The target was a helix-turn-helix transcriptional regulator from the Terrabacteria group, possibly a single domain of it. The binding site spanned a helical surface and a neighboring pair of strands joined by a loop. The binder was a nanobody, numbered here sequentially, like the target.

Target sequence: MKKQDCEKAGVFGMCPFVTAQHLLSGKWAILILQKLADGPKRFGALQRQIDITQATLSNQLKHLEGEGLIHREVFAEVPPRVEYSLTPIGEAFRPVLESIETWGNAYIAYLKEKTAH

Starting nanobody: DVQLVESGGGSVQAGGSLRLSCAASGKSFRLIVVGWFRQAPGKEREGVAAGAAENGRTYYADSVKGRFTVSLDNAENTVYLQMNSLKPEDTALYYCAAVLRGIDDDGEGYEDEYWGQGTQVTVSS

The predicted pose of the binder on its target:
């Protein structure tokens, strides 16, 4: 049996950890998903909330949309707007965000008591 | 900085036509979606029409439906409001608003909302 879910590097779509690592790669993916978990956001609102350059935010949104985690909707109304929101599979990321927050808070407490690596 | 510039306003007799334009000036931009609204003296501002290039969706207020048409010219990066069968009650200051996406090498991909200064339309009976 040659196929192993997580023993090959780059086996996207077979290993859940490699798949998640690919989807969440880069500095900003988790932050963007965390902000969109609060509800739909316009581009400018995301940029202000994350302190990210326009070019980087645009590229990250294209990546997350291309992977099916977020949806971009153009509203032909007055006033016109464009909103980004989580897709159903993107919404399924919420339990992961909660676990990241829990672990992240524990690590922040560790850093405050010691600054060792 | 980016500005939306309306033009094509003016005076016309009832039953006439005008075409308003809304164009982005300054940096290279792509118009994503445009909305038109108007305000007559002593009245509340109201939404008139909207159009989105990439999904073809439109909106028209009941008072203008069948008479007004939104269109987009991607080559000129301009949105038009064709106003036919004009009535005196169409007299107002007409404004555009748009979401623009930057397309230059340094600013590609940002999306932001912009408002025009307005152009006067006067329809006499």
């Amino acid at each position: 049996m040659k196929k192993q879910d997580c023993e090959k590097a780059g086996v996207f779509g077979m290993c859940p950890f490699v798949t998640a690592q690919h989807l969440l790669s880069g500095k900003w993916a988790i932050l963007i998903l965390q902000k969109l978990a609060d509800g739909p956001k316009r581009f400018g609102a995301l940029q202000r909330q994350i302190d990210i350059t326009q070019a980087t935010l645009s590229n990250q949104l294209k990546h997350l949309e291309g992977e099916g985690l977020i949806h971009r909707e153009v509203f032909a109304e007055v006033p016109p707007r464009v909103e980004y929101s989580l897709t159903p599979i993107g919404e399924a990321f919420r339990p992961v965000l909660e676990s990241i927050e829990t672990w992240g808070n524990a690590y922040i407490a560790y850093l405050k008591e010691k600054t060792a690596h | 900085d980016v500005q939306l510039v309306e033009s094509g306003g003016g005076s016309v007799q009832a039953g006439g036509s005008l075409r308003l334009s809304c164009a982005a000036s300054g940096k290279s931009f792509r118009l994503i979606v445009v909305g038109w609204f108007r305000q007559a003296p002593g009245k509340e501002r109201e939404g008139v029409a909207a159009g989105a290039a990439e999904n073809g969706r439109t909106y028209y207020a009941d008072s203008v439906k069948g008479r007004f048409t939104v269109s987009l010219d991607n080559a000129e990066n301009t949105v038009y409001l064709q106003m036919n069968s004009l009535k005196p009650e169409d007299t107002a200051l007409y404004y555009c608003a748009a979401v623009l996406r930057g397309i230059d090498d340094d600013g590609e991909g940002y999306e932001d909302e912009y408002w025009g200064q307005g152009t006067q339309v006067t329809v006499s009976s």

Every structure and effect on binding below came from computation, not experiment. Each variant was made from, and compared with, the best design so far, called the reference. All changes were in the binder.

## Variant 1

Y59V in CDR2 and G109Q in CDR3 were computed to be strongly unfavorable. Y59 had packed against target V78, and the G109 backbone had hydrogen-bonded to target S58. No reliable complex emerged, so lost aromatic packing and crowding at the glycine remained only possible explanations.

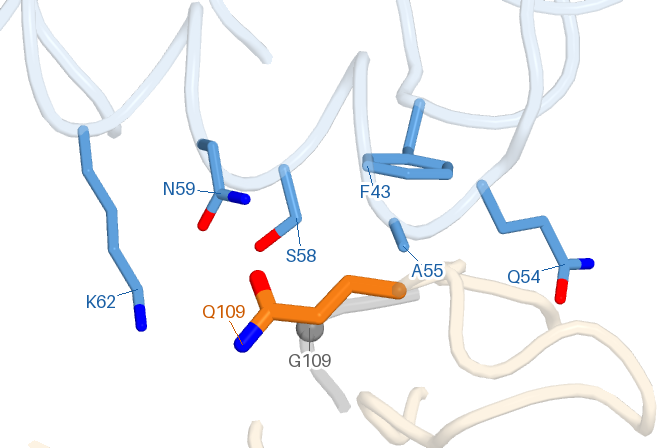
G109Q laid onto the reference pose near target Q54, S58 and K62, with the old side chain gray, the new orange and target residues blue. Here and below, any dashes link polar atoms that lie close in one sampled model; the discussion ignores those that don't recur across predictions.

## Variant 2

With R57K in CDR2 and A97L and D104L in CDR3, predicted affinity increased. K57 gave up the salt bridge to target E73, and position 104 had no stable contact before or after. L97 kept alanine's contact with target P80, which framework F37 now joined, suggesting fuller nonpolar packing around the proline. This became the reference.

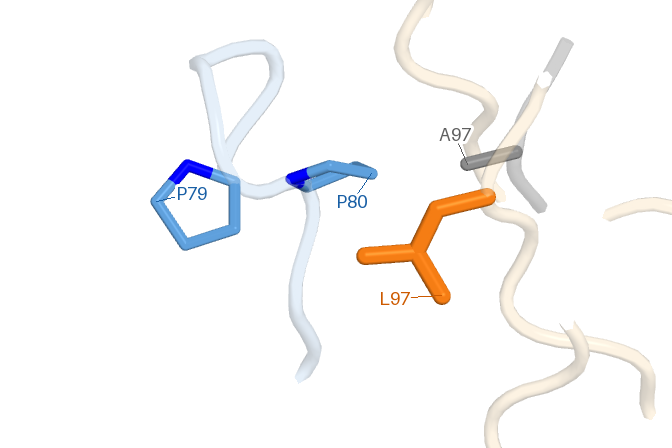
A97L beside target P79 and P80.

## Variant 3

A variant combining A50Y and N55M in CDR2 with Y110N in CDR3 was predicted to bind far more weakly. A50 had rested against target A76 and E77, N55 had grazed V74, and Y110 had packed on F43 and Q54. Crowding at 50 or losing the ring at 110 was plausible, but the pose was unresolved.

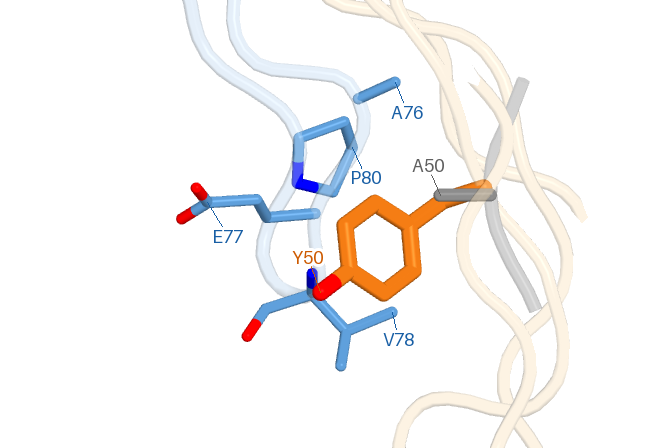
A50Y on the reference pose, near target A76, E77 and V78.

## Variant 4

G35D in CDR1, with L97F and E108Q in CDR3, made the nanobody much less likely to bind, by the model. G35 and L97 had bordered target P80, while E108 had brushed S58. No dependable pose was found; added charge and bulk may have suited the proline poorly.

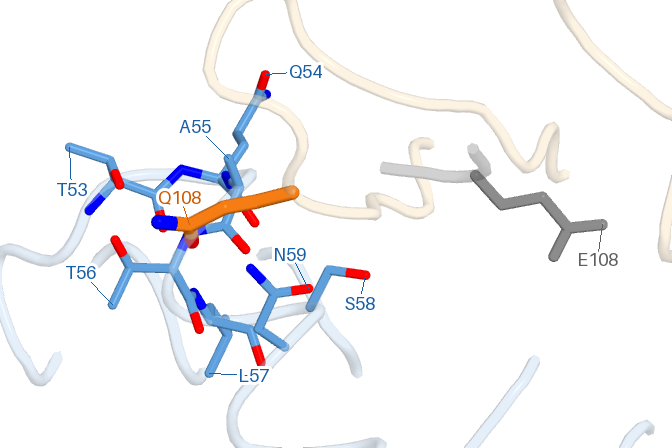
E108Q on the reference pose, near target A55, S58 and N59.

## Variant 5

Predicted affinity decreased sharply with K57W and Y59V in CDR2 and E113D in CDR3. K57 had skimmed target A76, Y59 had covered E77 and V78, and E113 had lain against R42. The complex could not be placed confidently. Y59V had now failed twice, though never alone.

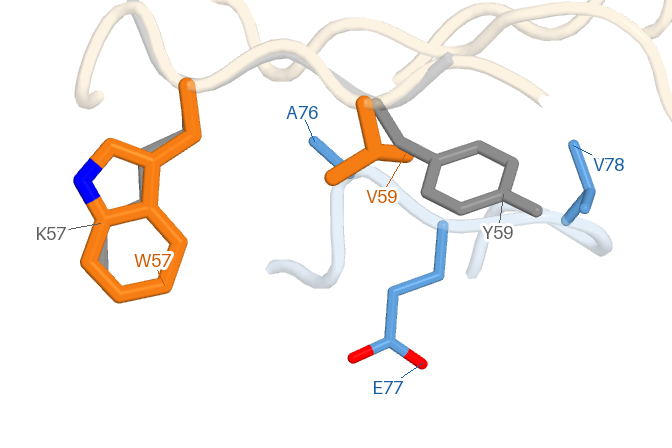
Y59V and K57W on the reference pose, near target A76, E77 and V78.

## Variant 6

Together, G51S and N55M in CDR2 and R101Y in CDR3 were predicted to be very harmful. G51 and N55 had lightly touched target A76 and V74, respectively, and R101 had sat near the like-charged R72. Without a trustworthy pose, the contacts did not explain the loss.

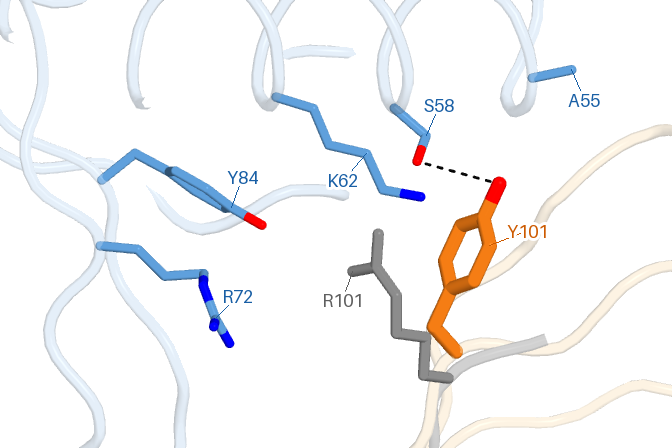
R101Y near target S58, K62 and R72.

## Variant 7

G35F in CDR1 and T58V in CDR2 were computed to be highly unfavorable. The original residues had only grazed target P80 and A76, respectively. No convincing complex formed, perhaps because a phenyl ring could not fit where glycine had been.

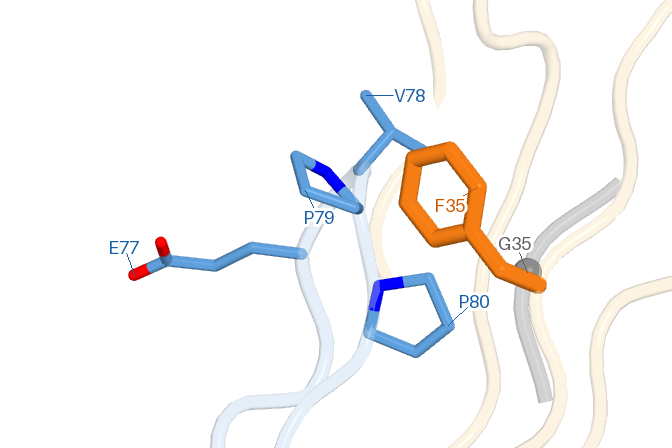
G35F on the reference pose, near target V78, P79 and P80.

## Variant 8

The nanobody carrying Y59W in CDR2 and V99T and G109A in CDR3 was predicted to bind much more weakly. The changes disturbed Y59 at target E77 and V78, V99 at R81 and V82, and G109 at S58. Even these modest substitutions left the pose uncertain and the cause unidentified.

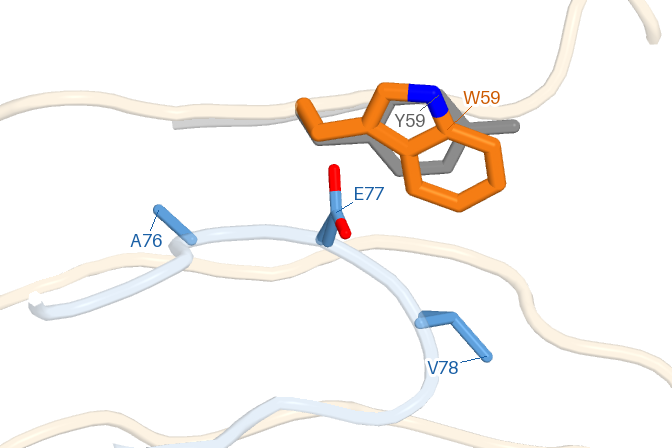
Y59W beside target A76, E77 and V78.

## Variant 9

The CDR3 changes E108N and E113D were predicted to be helpful. Where E108 had merely brushed target S58, N108 hydrogen-bonded to K62. D113 turned packing against target R42 into a salt bridge, and binder E111 gained packing on Y84. Shorter side chains apparently placed their polar groups better, though neither was tested alone. Both entered the reference.

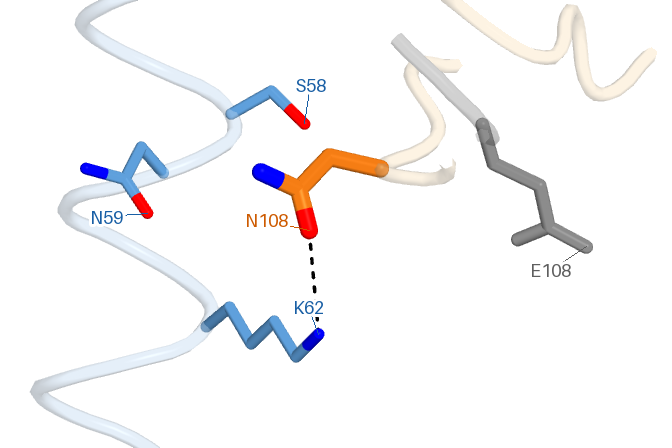
E108N beside target S58, N59 and K62.

## Variant 10

A52S in CDR2 and R101Y in CDR3 were predicted to be harmless, leaving affinity about unchanged. Serine, like alanine, grazed target V74 and A76. Tyrosine removed the positive charge near target R72 but only skimmed S58 and K62. Despite added packing by binder I32, N108 and E111, the reference stood.

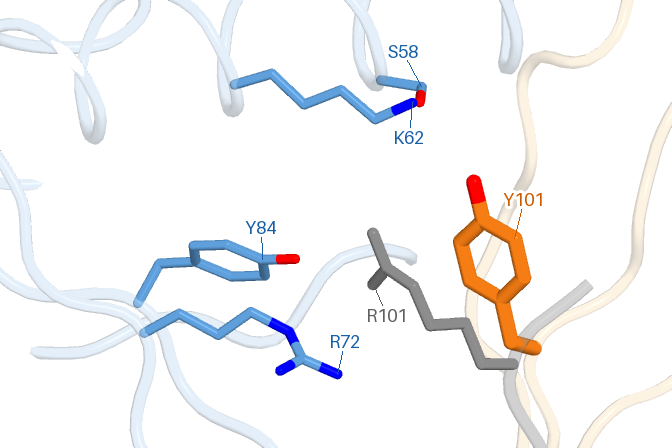
R101Y amid target S58, K62, R72 and Y84.

## Variant 11

With I32L in CDR1 and L97H in CDR3, binding became far less likely, by the model. I32 had packed on target V74, and L97 on P80. No credible pose remained; altered branching or a polar imidazole may have spoiled these nonpolar fits.

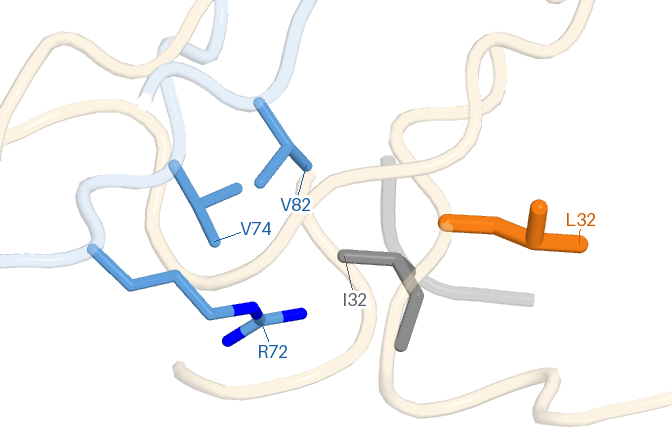
I32L on the reference pose, near target R72, V74 and V82.

## Variant 12

A52S and R101Y returned alongside G102I in CDR3, and the variant was predicted to bind more tightly. S52 and Y101 made the same light contacts as in variant 10, while binder V99 shifted from target R81 and V82 to P80. Comparison with variant 10 credited G102I in this background. I102 had no stable target contact, so it may have acted by restricting the flexible loop. All three changes joined the reference.

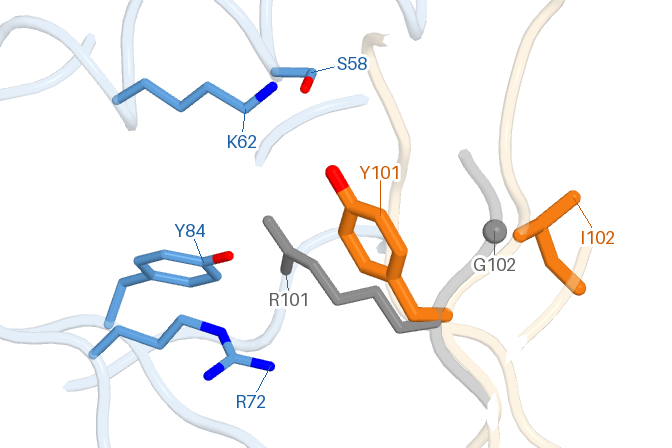
R101Y and G102I near target S58, K62 and R72.

## Variant 13

Predicted affinity decreased with Y101K and N108E in CDR3. K101 restored a positive charge near target R72. E108 replaced the hydrogen bond to target K62 with a salt bridge but lost packing on S58, and binder L104 lost its contact with Q54. The new ion pair evidently did not compensate.

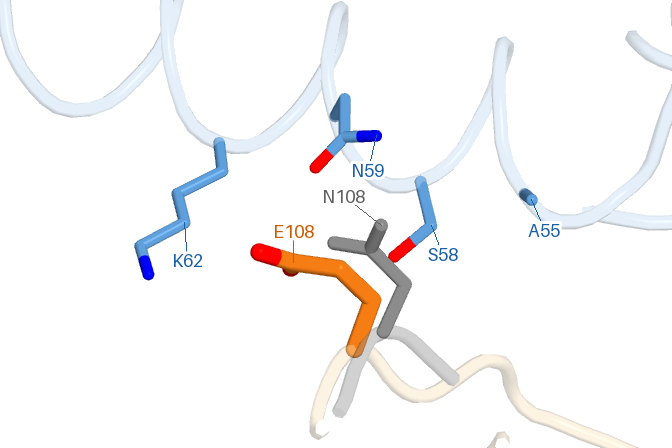
N108E beside target S58, N59 and K62.

## Variant 14

G107N, N108H and G109A, adjacent in CDR3, were computed to be unfavorable. N107 turned a glancing contact with target K62 into a backbone hydrogen bond, and A109 kept the bond to S58. H108 packed on target A55, S58 and N59 but lost asparagine's bond to K62. That loss, or strain from replacing the glycines, could have been responsible.

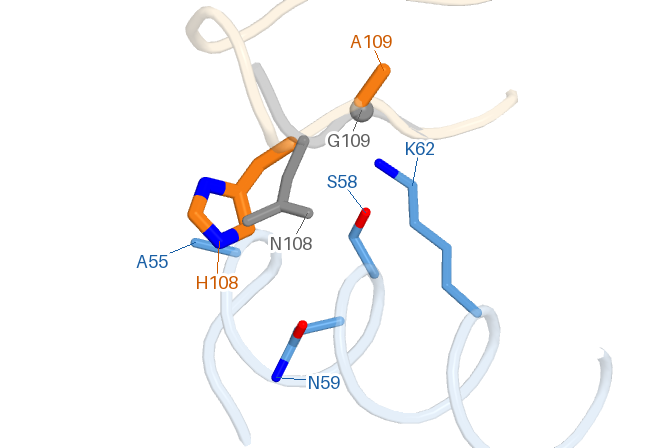
N108H and G109A beside target A55, S58, N59 and K62.

## Variant 15

I32M and V34D in CDR1, plus L97F in CDR3, were predicted to be severely harmful. I32 had packed on target V74 and V82, while V34 had grazed P80 and L97 had rested on it. As in variant 4, aspartate and phenylalanine introduced near this proline accompanied an unresolved pose, suggesting intolerance of charge or bulk.

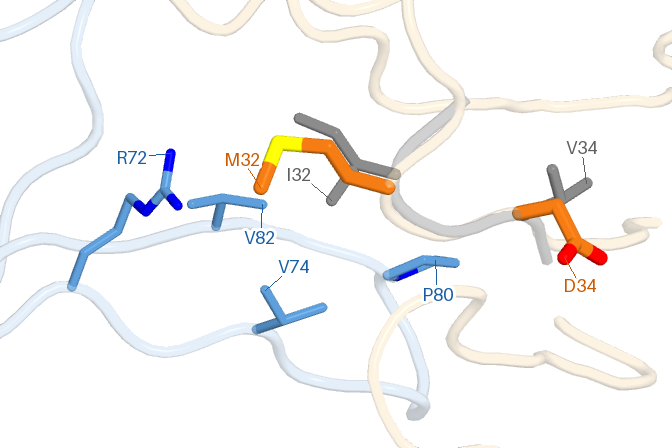
I32M and V34D near target V74, P80 and V82.

## Variant 16

Y101V, L104Y and Y110R in CDR3 gave a variant predicted to bind far more weakly. V101 lost tyrosine's light contacts, and Y104 kept leucine's packing on target Q54 but not A55. R110 still lay against target F43 and Q54, but its hydrogen bond moved from Q54 to Q47, and it approached R48, probably bringing repulsion.

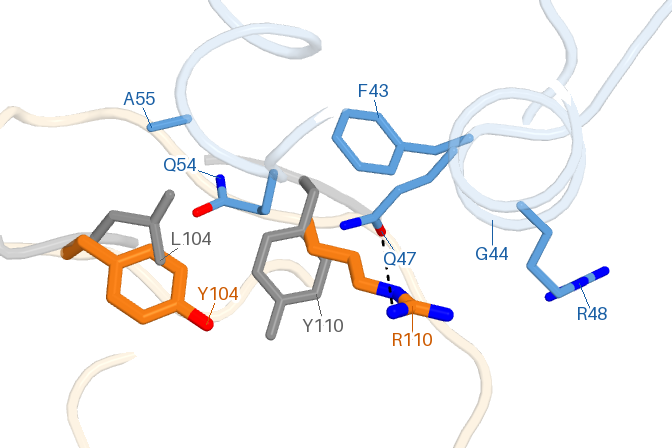
Y110R and L104Y near target F43, Q47, R48 and Q54.

## Variant 17

Predicted affinity decreased greatly with A50F in CDR2 and L97A and Y101D in CDR3. F50 packed on target P80 instead of A76 and E77, while neither A97 nor D101 held a steady contact. The phenyl ring apparently could not substitute for the original fit around the loop.

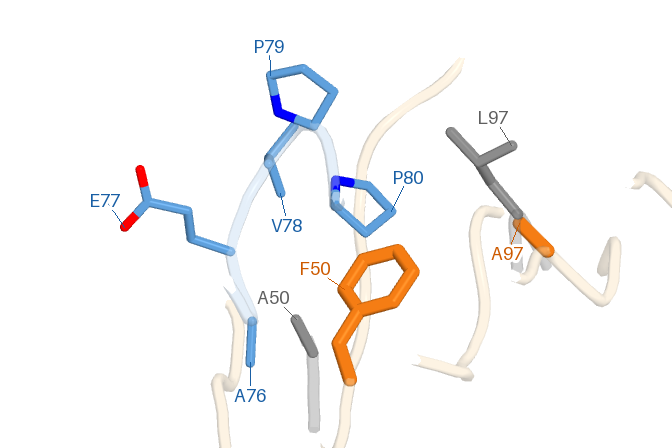
A50F and L97A beside target A76, E77 and P80.

## What the predictions favored

Variant 12 was the best design, with a confidently modelled interface and far higher predicted affinity than the start. It carried A52S, R57K, A97L, R101Y, G102I, D104L, E108N and D113 from the change E113D.

Final sequence: DVQLVESGGGSVQAGGSLRLSCAASGKSFRLIVVGWFRQAPGKEREGVAAGSAENGKTYYADSVKGRFTVSLDNAENTVYLQMNSLKPEDTALYYCLAVLYIILDDGNGYEDDYWGQGTQVTVSS

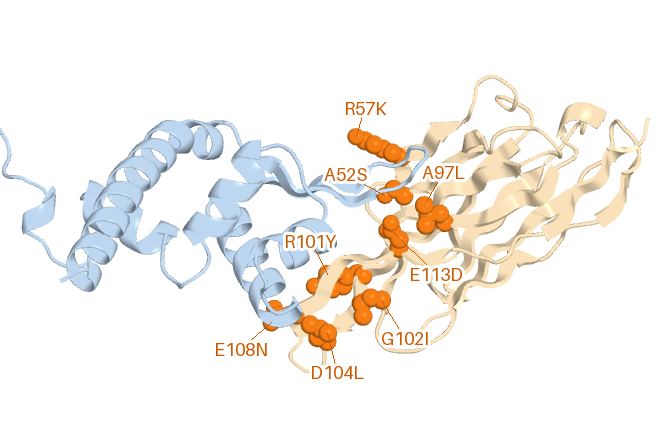
The final complex, with the target pale blue, the binder pale orange and changed side chains as orange spheres.

The predictions favored a close, mostly nonpolar fit around the target's strands and loop: binder I32 and V33 on V74, small A50 against A76 and E77, aromatic F37 and Y59 on V78, and aliphatic L97 and V99 on P80.

At the target's helices, they favored binder L104 on Q54 and A55, aromatic Y110 on F43 and Q54, and a compact polar N108 bonding to K62, with the G109 backbone bonding to S58. Acidic binder residues met the target's arginines, E54 and E111 pairing with R72 and D113 with R42. Isoleucine at binder position 102 helped without steady contact.

Combinations to avoid, by the model, included bulky residues at binder positions 35 or 50, aspartate at 34 or 35, rings at 97, replacements of Y59, and added positive charge at 101 or 110. Because these changes always came in groups, each individual warning remained an inference.